A phenylalanine on a strand of this Salmonella enterica acetyltransferase sat against the side chains of an 89-residue minibinder, in a site that also included a neighboring strand bearing two tryptophans. The effect of every sequence change was judged from the score a structure prediction model gave the interface, so all structures and outcomes here were computed, not measured.

Target: MRDVYLPAAQTWVWEESGQLKGFVSVLEACFVGALFVSPDALRHGIGKALLEYVQQRFPLLSLEVYQKNQSAVNFYHALGFRIEDSAWQEDTSHPTWIMSWQADQMP

Starting binder: QNHIKIRELKGFNFADIFDDEAEFSEEQQEIVRKIFKLIAKTFKNDKKLMKRAAKALGLSEDELEEAFEESAHNFKGMRKLLRKILRAL

In silico complex, binder last:
Amino acid sequence: MRDVYLPAAQTWVWEESGQLKGFVSVLEACFVGALFVSPDALRHGIGKALLEYVQQRFPLLSLEVYQKNQSAVNFYHALGFRIEDSAWQEDTSHPTWIMSWQADQMP
Amino acid sequence: QNHIKIRELKGFNFADIFDDEAEFSEEQQEIVRKIFKLIAKTFKNDKKLMKRAAKALGLSEDELEEAFEESAHNFKGMRKLLRKILRAL
Repeated sequence: MRDVYLPAAQTWVWEESGQLKGFVSVLEACFVGALFVSPDALRHGIGKALLEYVQQRFPLLSLEVYQKNQSAVNFYHALGFRIEDSAWQEDTSHPTWIMSWQADQMP
Repeated sequence: QNHIKIRELKGFNFADIFDDEAEFSEEQQEIVRKIFKLIAKTFKNDKKLMKRAAKALGLSEDELEEAFEESAHNFKGMRKLLRKILRAL
């Protein structure tokens, strides 16, 4: 009975010993809608591993990150994302960056 | 064998957490509980993150900690708190 729905999301988790250590969700096969990794797991490269995993599966990814979150911006930049635009998050009244990454399919 | 560490949550649409009308099967509710547990544990072990999230939600740190404890008792509350936290982060 569902005629109208929120965008479909695919979610991958990193699981160790039955416990989730992080997850990444990609909306509409192109937008990273969520990436969450505990601080302990982040030090072990789980965030990088999750993002690289989805980079192997999608030719183009984009995301939105708060401009004040410099550590996240640096993280995405190190993984080949580039700032493409800025936006304003109405709910939080903070500016964001729109960042994108594209698989290199051409020499 | 790295395939054991990363897996897809088939049959789970993460966006449904934000849809008040979405219904969750028992399997899907268990996934949400695992996500909630990950976040709660992370906040318990990271005071800077707890402080930041509490500020963003307009709560004291004690109020947020109580919210985690109270929400663990029922799925509806768990979903509401999870939604607020994910939007604030």

That phenylalanine was the target's F36, met by the binder's second helix, while a short binder strand paired with the target's strand around V13. Each design was made from, and compared with, the best one up to then, which I call the template. Substitutions always refer to the binder.

The first design combined A15R, A22V, K34E and L86F. K34 had formed a salt bridge with target E15 and rested on L20, A15 had grazed target P7 and A9, and A22 and L86 had no lasting contacts. It was inferior by the score. E34 lost the bridge, R15 only brushed target P7, and V22 and F86 engaged nothing consistently. Putting an acid near target E15 was a plausible cost, though it was not tested alone.

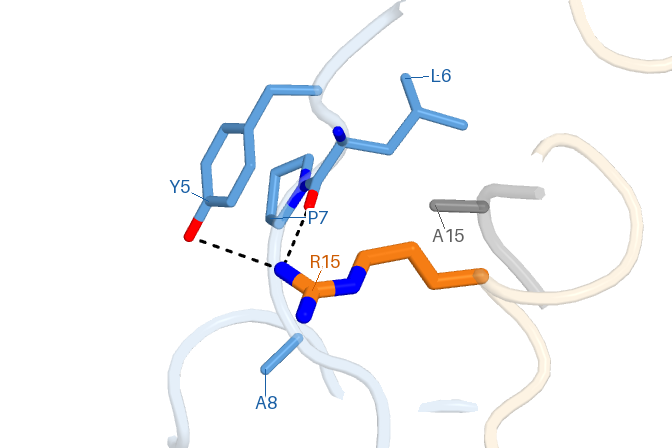
A15R near target Y5, L6, P7 and A8, with the old side chain gray, the new one orange and target residues blue. Only one of the repeated predictions is pictured each time, with dashes for its possible hydrogen bonds; only those that persist from model to model count as bonds in the text.

Next came R7Y. On the binder's strand, R7 had paired its backbone with target V13, leaned on that side chain and made a salt bridge with target E15. The design scored as inferior, and the model could not place it reliably. Tyrosine can make the same backbone bond, so the lost charge or the bulky ring was the likelier problem.

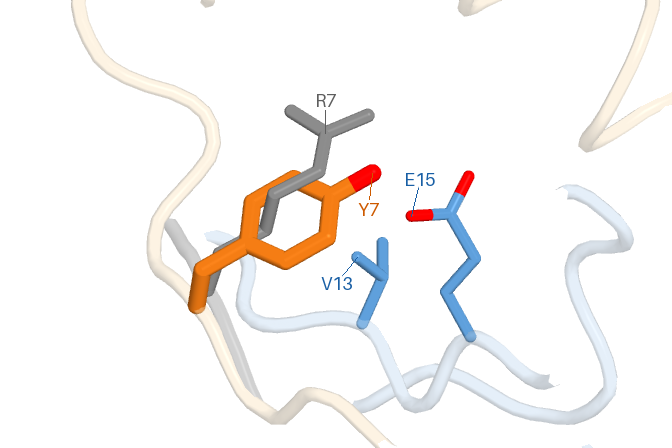
R7Y beside target V13 and E15.

L9F and L38I were tried together. L9, just past the strand, had a backbone hydrogen bond with target T11 and touched T11 and V13. L38, in the second helix, had lain across target L20, K21, G22, F23 and F36. The pair was far inferior, with no dependable binding mode. Both substitutions stayed hydrophobic, suggesting that shape mattered at one position or both.

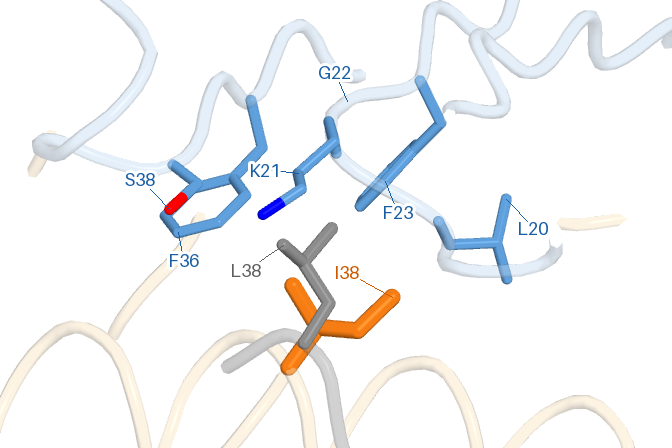
L38I among target L20, K21, G22, F23, F36 and S38.

Another design paired E8I with A15I. E8 had hydrogen bonded to target Q10 and lain against W12, while A15, in the first helix, sat lightly by target P7 and A9. By the score this was far inferior, and its placement became uncertain. Isoleucine cannot make E8's side-chain bond, and its branching can be awkward in a helix, but neither cause was isolated.

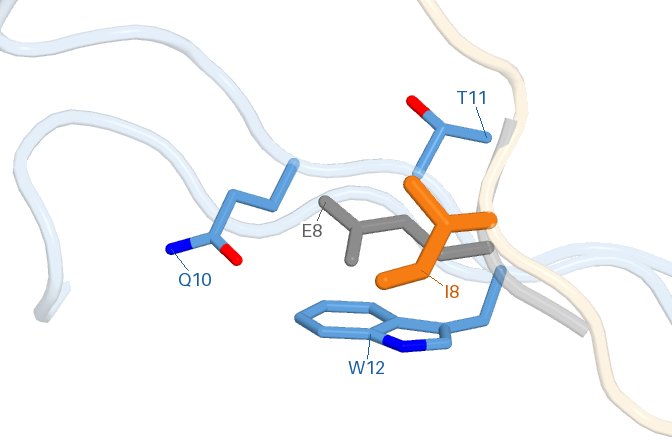
E8I beside target Q10, T11 and W12.

I4A, E8Q, R87K and L89Q followed. I4 had no regular partner, E8 met target Q10 and W12, R87 skimmed target Y66 and T92, and the terminal L89 rested on target F36. The combination proved superior and became the template. K87 gained a backbone hydrogen bond to target Y66 and a salt bridge with D91, and Q89 drew near target Y66 and N69. Q8 kept only W12, A4 stayed uninvolved, and binder F43 reached target F36. The new polar contacts may have helped, though the credit belonged to the group.

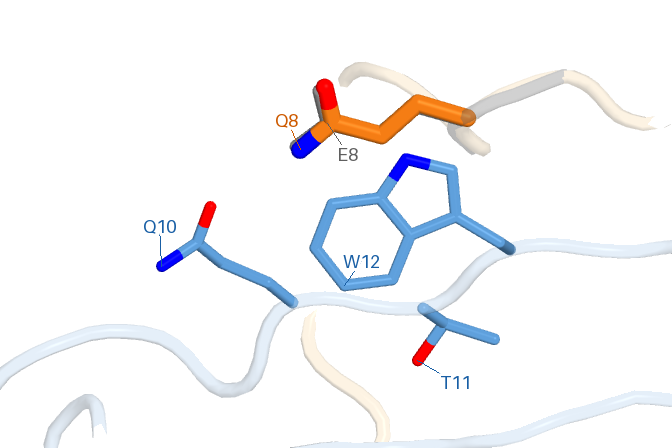
E8Q with target Q10, T11 and W12.

R7K changed the residue holding target V13 and E15. The score was essentially level, and arginine stayed. K7 preserved the backbone bond and salt bridge, although the packing against V13 and binder K87's bond to target Y66 dropped out. Set beside the tyrosine result, this suggested that a flexible, positive side chain was what counted.

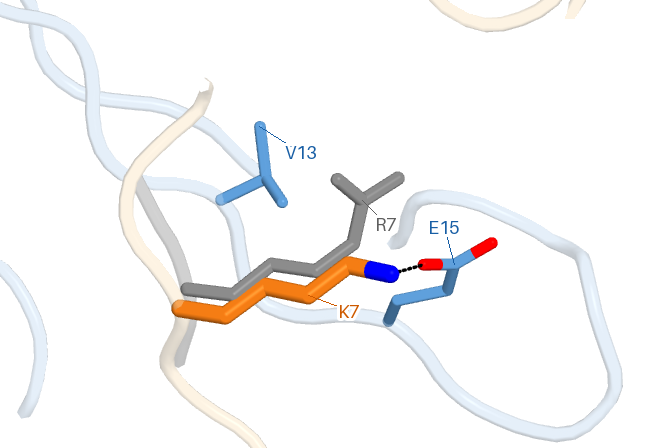
R7K next to target V13 and E15.

Then came I6V, R7W, F14Q and I35L. I6 had nestled among target W12, W14, A49, L50 and Y53, and R7 held target V13 and E15. F14 had covered target F23, S25 and A34, and I35 also met F23. This design came out far inferior, without a trustworthy docked structure. It altered three hydrophobic contacts and removed a salt bridge's positive partner, so any of the four could have contributed.

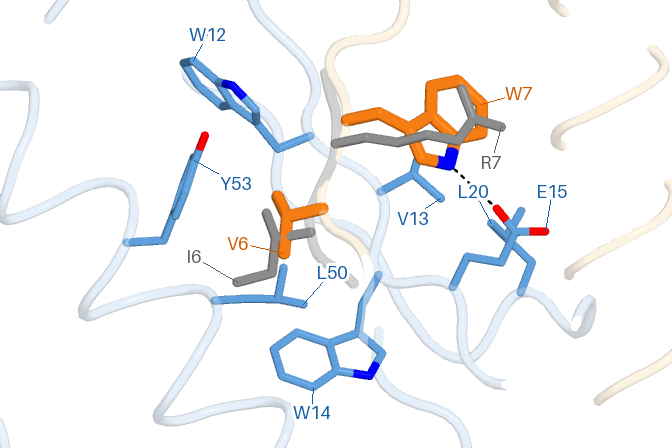
I6V and R7W with target W12, V13, W14, E15, L20, L50 and Y53.

L38K replaced only the leucine spanning target L20 through F23 and F36. The score marked it far inferior, and the model no longer settled on a complex. Lysine would bring a charge onto a largely nonpolar patch, close to the target's own K21, which probably explained the size of the drop.

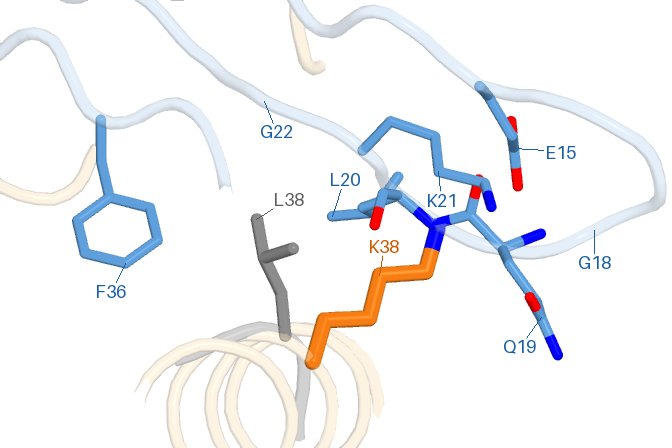
L38K, overlaid on the earlier design's pose, with target E15, G18, Q19, L20, K21, G22 and F36.

In the third helix, R52A trimmed an arginine that had only brushed target N69. It made no real difference to the score and was not kept. A52 had no persistent contact, so the arginine apparently contributed little in this template.

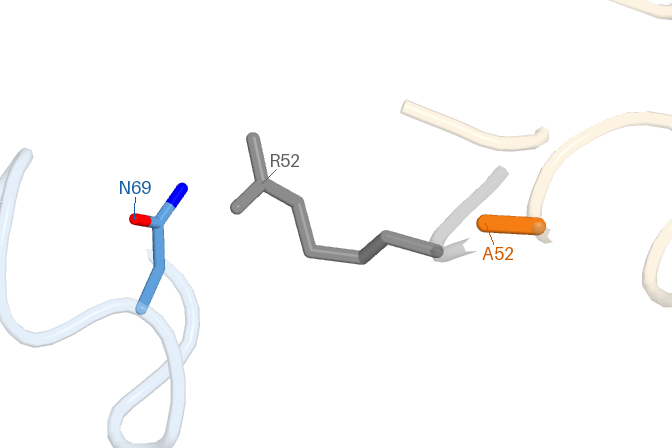
R52A near target N69.

A56I, in the same helix, enlarged an alanine with no consistent target contact. It was superior by the score and joined the template. I56 reached target Y66, T92 and H94, while binder R52 now lay against target K68 and N69 and hydrogen bonded to N69. The larger nonpolar side chain seemed to fill a gap beside the two rings and seat this helix on the target.

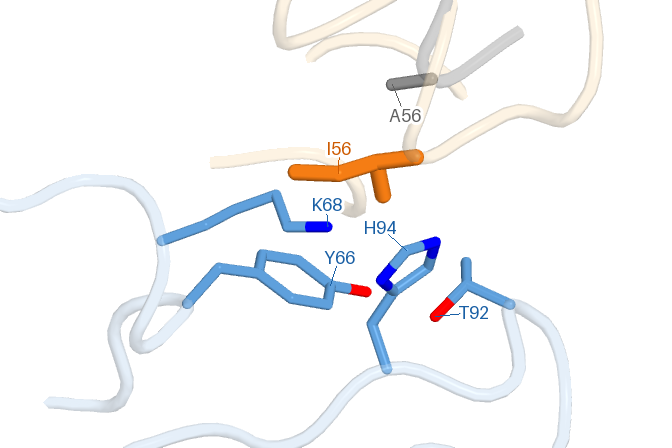
A56I among target Y66, K68, T92 and H94.

R7W, N13Y, T42W and R52W introduced four aromatics. R7 had held target V13 and E15, and N13 had touched target A8 and bonded to the backbone of A9. T42 had met target F36, S38 and P39, and R52 target K68 and N69. The result was far inferior, with no convincing placement. Crowding and lost polar bonds were both plausible, and a ring at binder position 7 had again accompanied a drop.

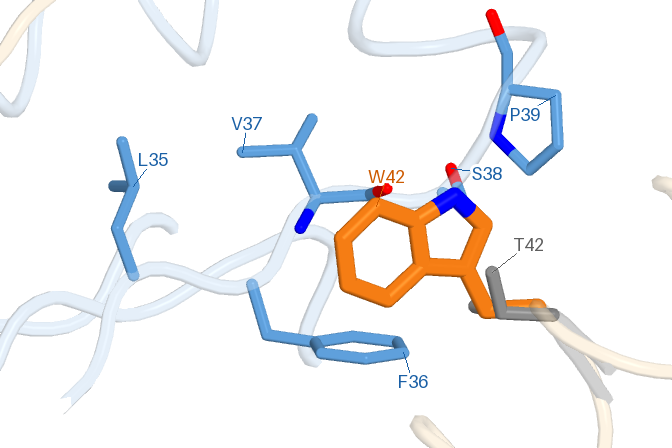
T42W, overlaid on the earlier design's pose, with target L35, F36, V37, S38 and P39.

Q8E restored the original glutamate where Q8 lay against target W12. The score hardly moved, so glutamine remained. E8 regained the hydrogen bond to target Q10 and kept W12. That bond appeared dispensable, and E8Q had probably not driven the earlier gain.

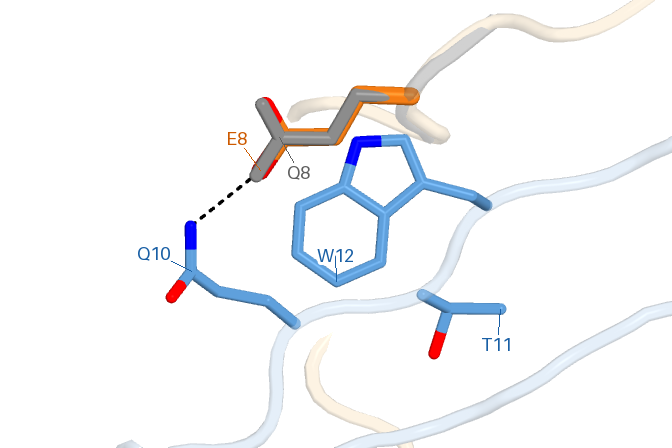
Q8E beside target Q10, T11 and W12.

Near the N terminus, N2H replaced a loop residue that touched target W14. The design tied with the template, which was retained. H2 made no lasting contact, and binder L86 took over from T42 against target F36. The N2 contact was presumably peripheral.

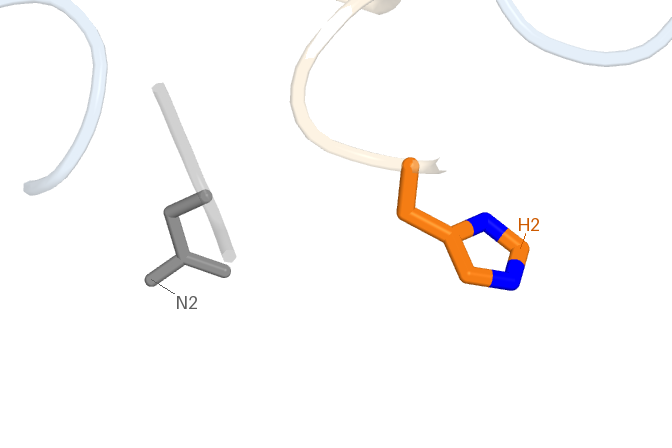
N2H, with the old binder overlaid on the new pose and no target residue near enough to draw.

A15L was combined with T42V. A15 had been just within reach of target P7, A9 and L27, and T42 had rested on target F36, S38 and P39. The pair scored as superior, and both were carried forward. L15 settled against target A9 and L27, whereas V42 only skimmed target V37, S38 and P39. Binder K41 gained a salt bridge with target D40, I6 met target A49, and L86 replaced F43 against target F36. Leucine filling a nonpolar space was an attractive explanation, but it was not separated from T42V.

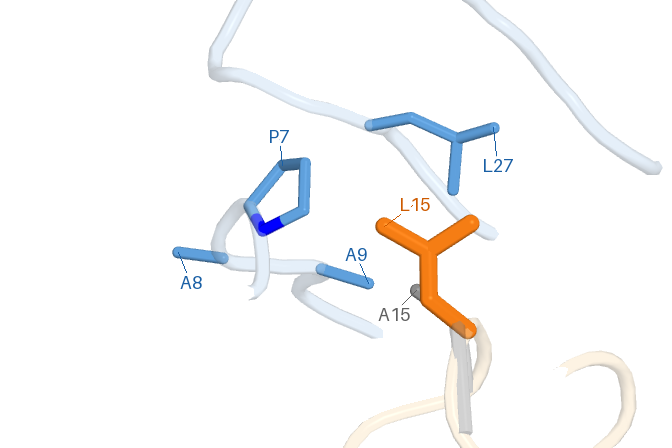
A15L with target P7, A8, A9 and L27.

R52K came with L86M. R52 had engaged target K68 and N69, and L86, in the fifth helix, had lain on target F36. This was inferior to the template. M86 kept F36, but K52 lost its partners, and a backbone hydrogen bond between binder Q89 and target Y66 disappeared. Although alanine had been tolerated at position 52, R52 may have become useful once I56 was present. The methionine could also have been responsible.

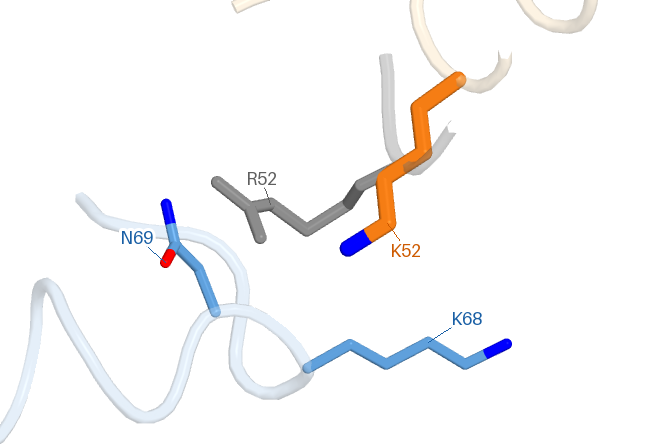
R52K near target K68 and N69.

Q89R altered the terminal residue, which touched target F36 and paired its backbone with Y66. The score placed it as inferior. R89 kept F36 but bonded to the backbone of target L35 instead of Y66, and binder H3 picked up target Y53. The longer side chain may have drawn the terminus away from a better arrangement.

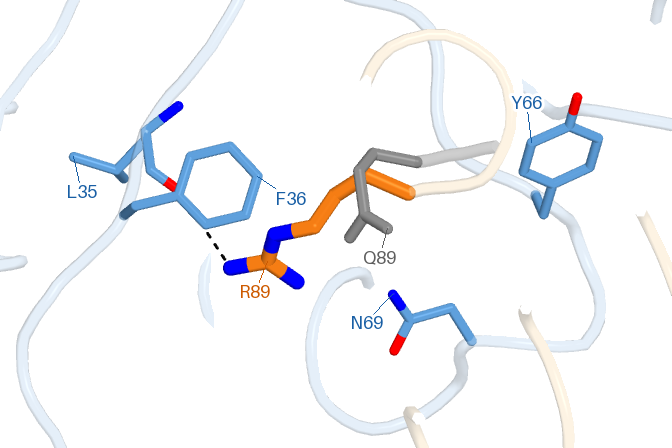
Q89R among target L35, F36, Y66 and N69.

L38I, K41P, K55Q and I85Y were made together. L38 had covered target L20 through F23, F36 and S38. K41 had bridged to target D40 while close to the like-charged K21, K55 had been near target K68, and I85 had grazed target F36. The design was far inferior by the score. I38 lost target G22 and F23, P41 lost the bridge, Q55 had no stable partner, and binder R52 let go of target K68 and its bond to N69. Y85 did pack against target F36. The poorer fit of isoleucine and a proline within the second helix were both likely costs.

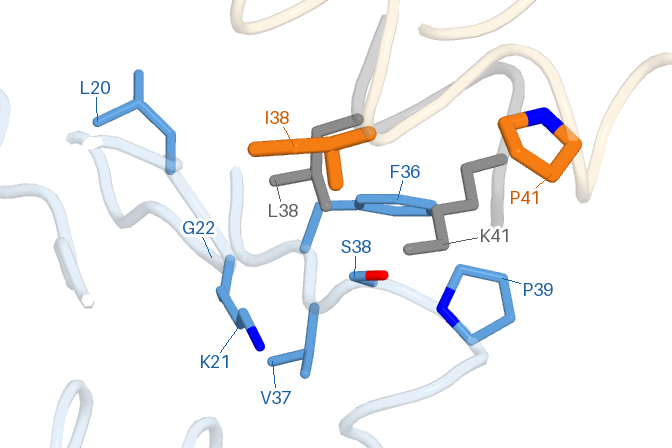
L38I and K41P with target L20, K21, G22, F36, V37, S38 and P39.

I6M changed the strand residue lodged among target W12, W14, A49, L50 and Y53. It scored about even and was not adopted. M6 kept all of these but W12, while binder K34's salt bridge with target E15 lapsed. This pocket seemed able to accept another sizeable nonpolar side chain.

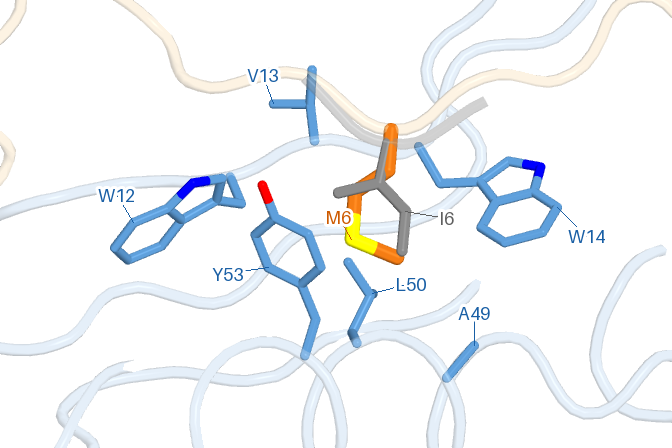
I6M among target W12, V13, W14, A49, L50 and Y53.

The best design overall carried I4A, E8Q, A15L, T42V, A56I, R87K and L89Q. It was far superior to the start by the score, with a confidently predicted interface.

Final binder: QNHAKIRQLKGFNFLDIFDDEAEFSEEQQEIVRKIFKLIAKVFKNDKKLMKRAAKILGLSEDELEEAFEESAHNFKGMRKLLRKILKAQ

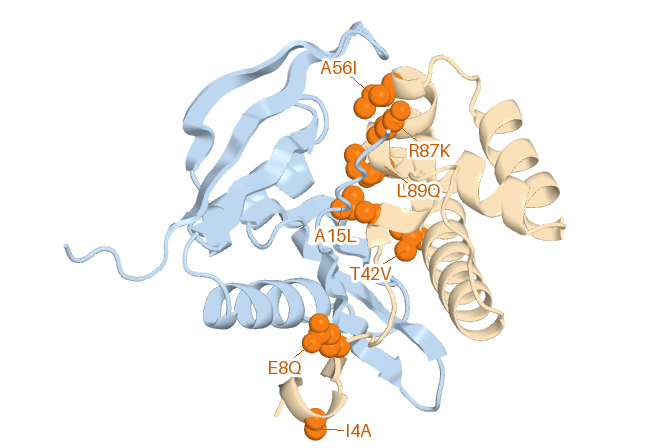
The final complex, with the target pale blue, the binder pale orange and side chains that differ from the start shown as orange spheres.

For this target, the predictions favored a binder strand paired with target T11 and V13, carrying isoleucine or methionine at position 6 for the pocket by target W14 and Y53, and arginine or lysine at 7 facing target E15. Glutamine and glutamate served equally at 8. They favored leucine at binder position 38, within a hydrophobic group including F14, I35 and I39 that covered target F23 and F36, and isoleucine at 56 against target Y66, T92 and H94. With less certainty, they supported binder L15 by target A9 and L27, R52 by target N69, and K87 and Q89 by target Y66.

The clearest things to avoid, by the same predictions, were lysine at binder position 38, tyrosine at 7 and arginine at 89. Tryptophan at 7, isoleucine at 38, glutamate at 34 and proline at 41 were also suspect, though each appeared only alongside other substitutions.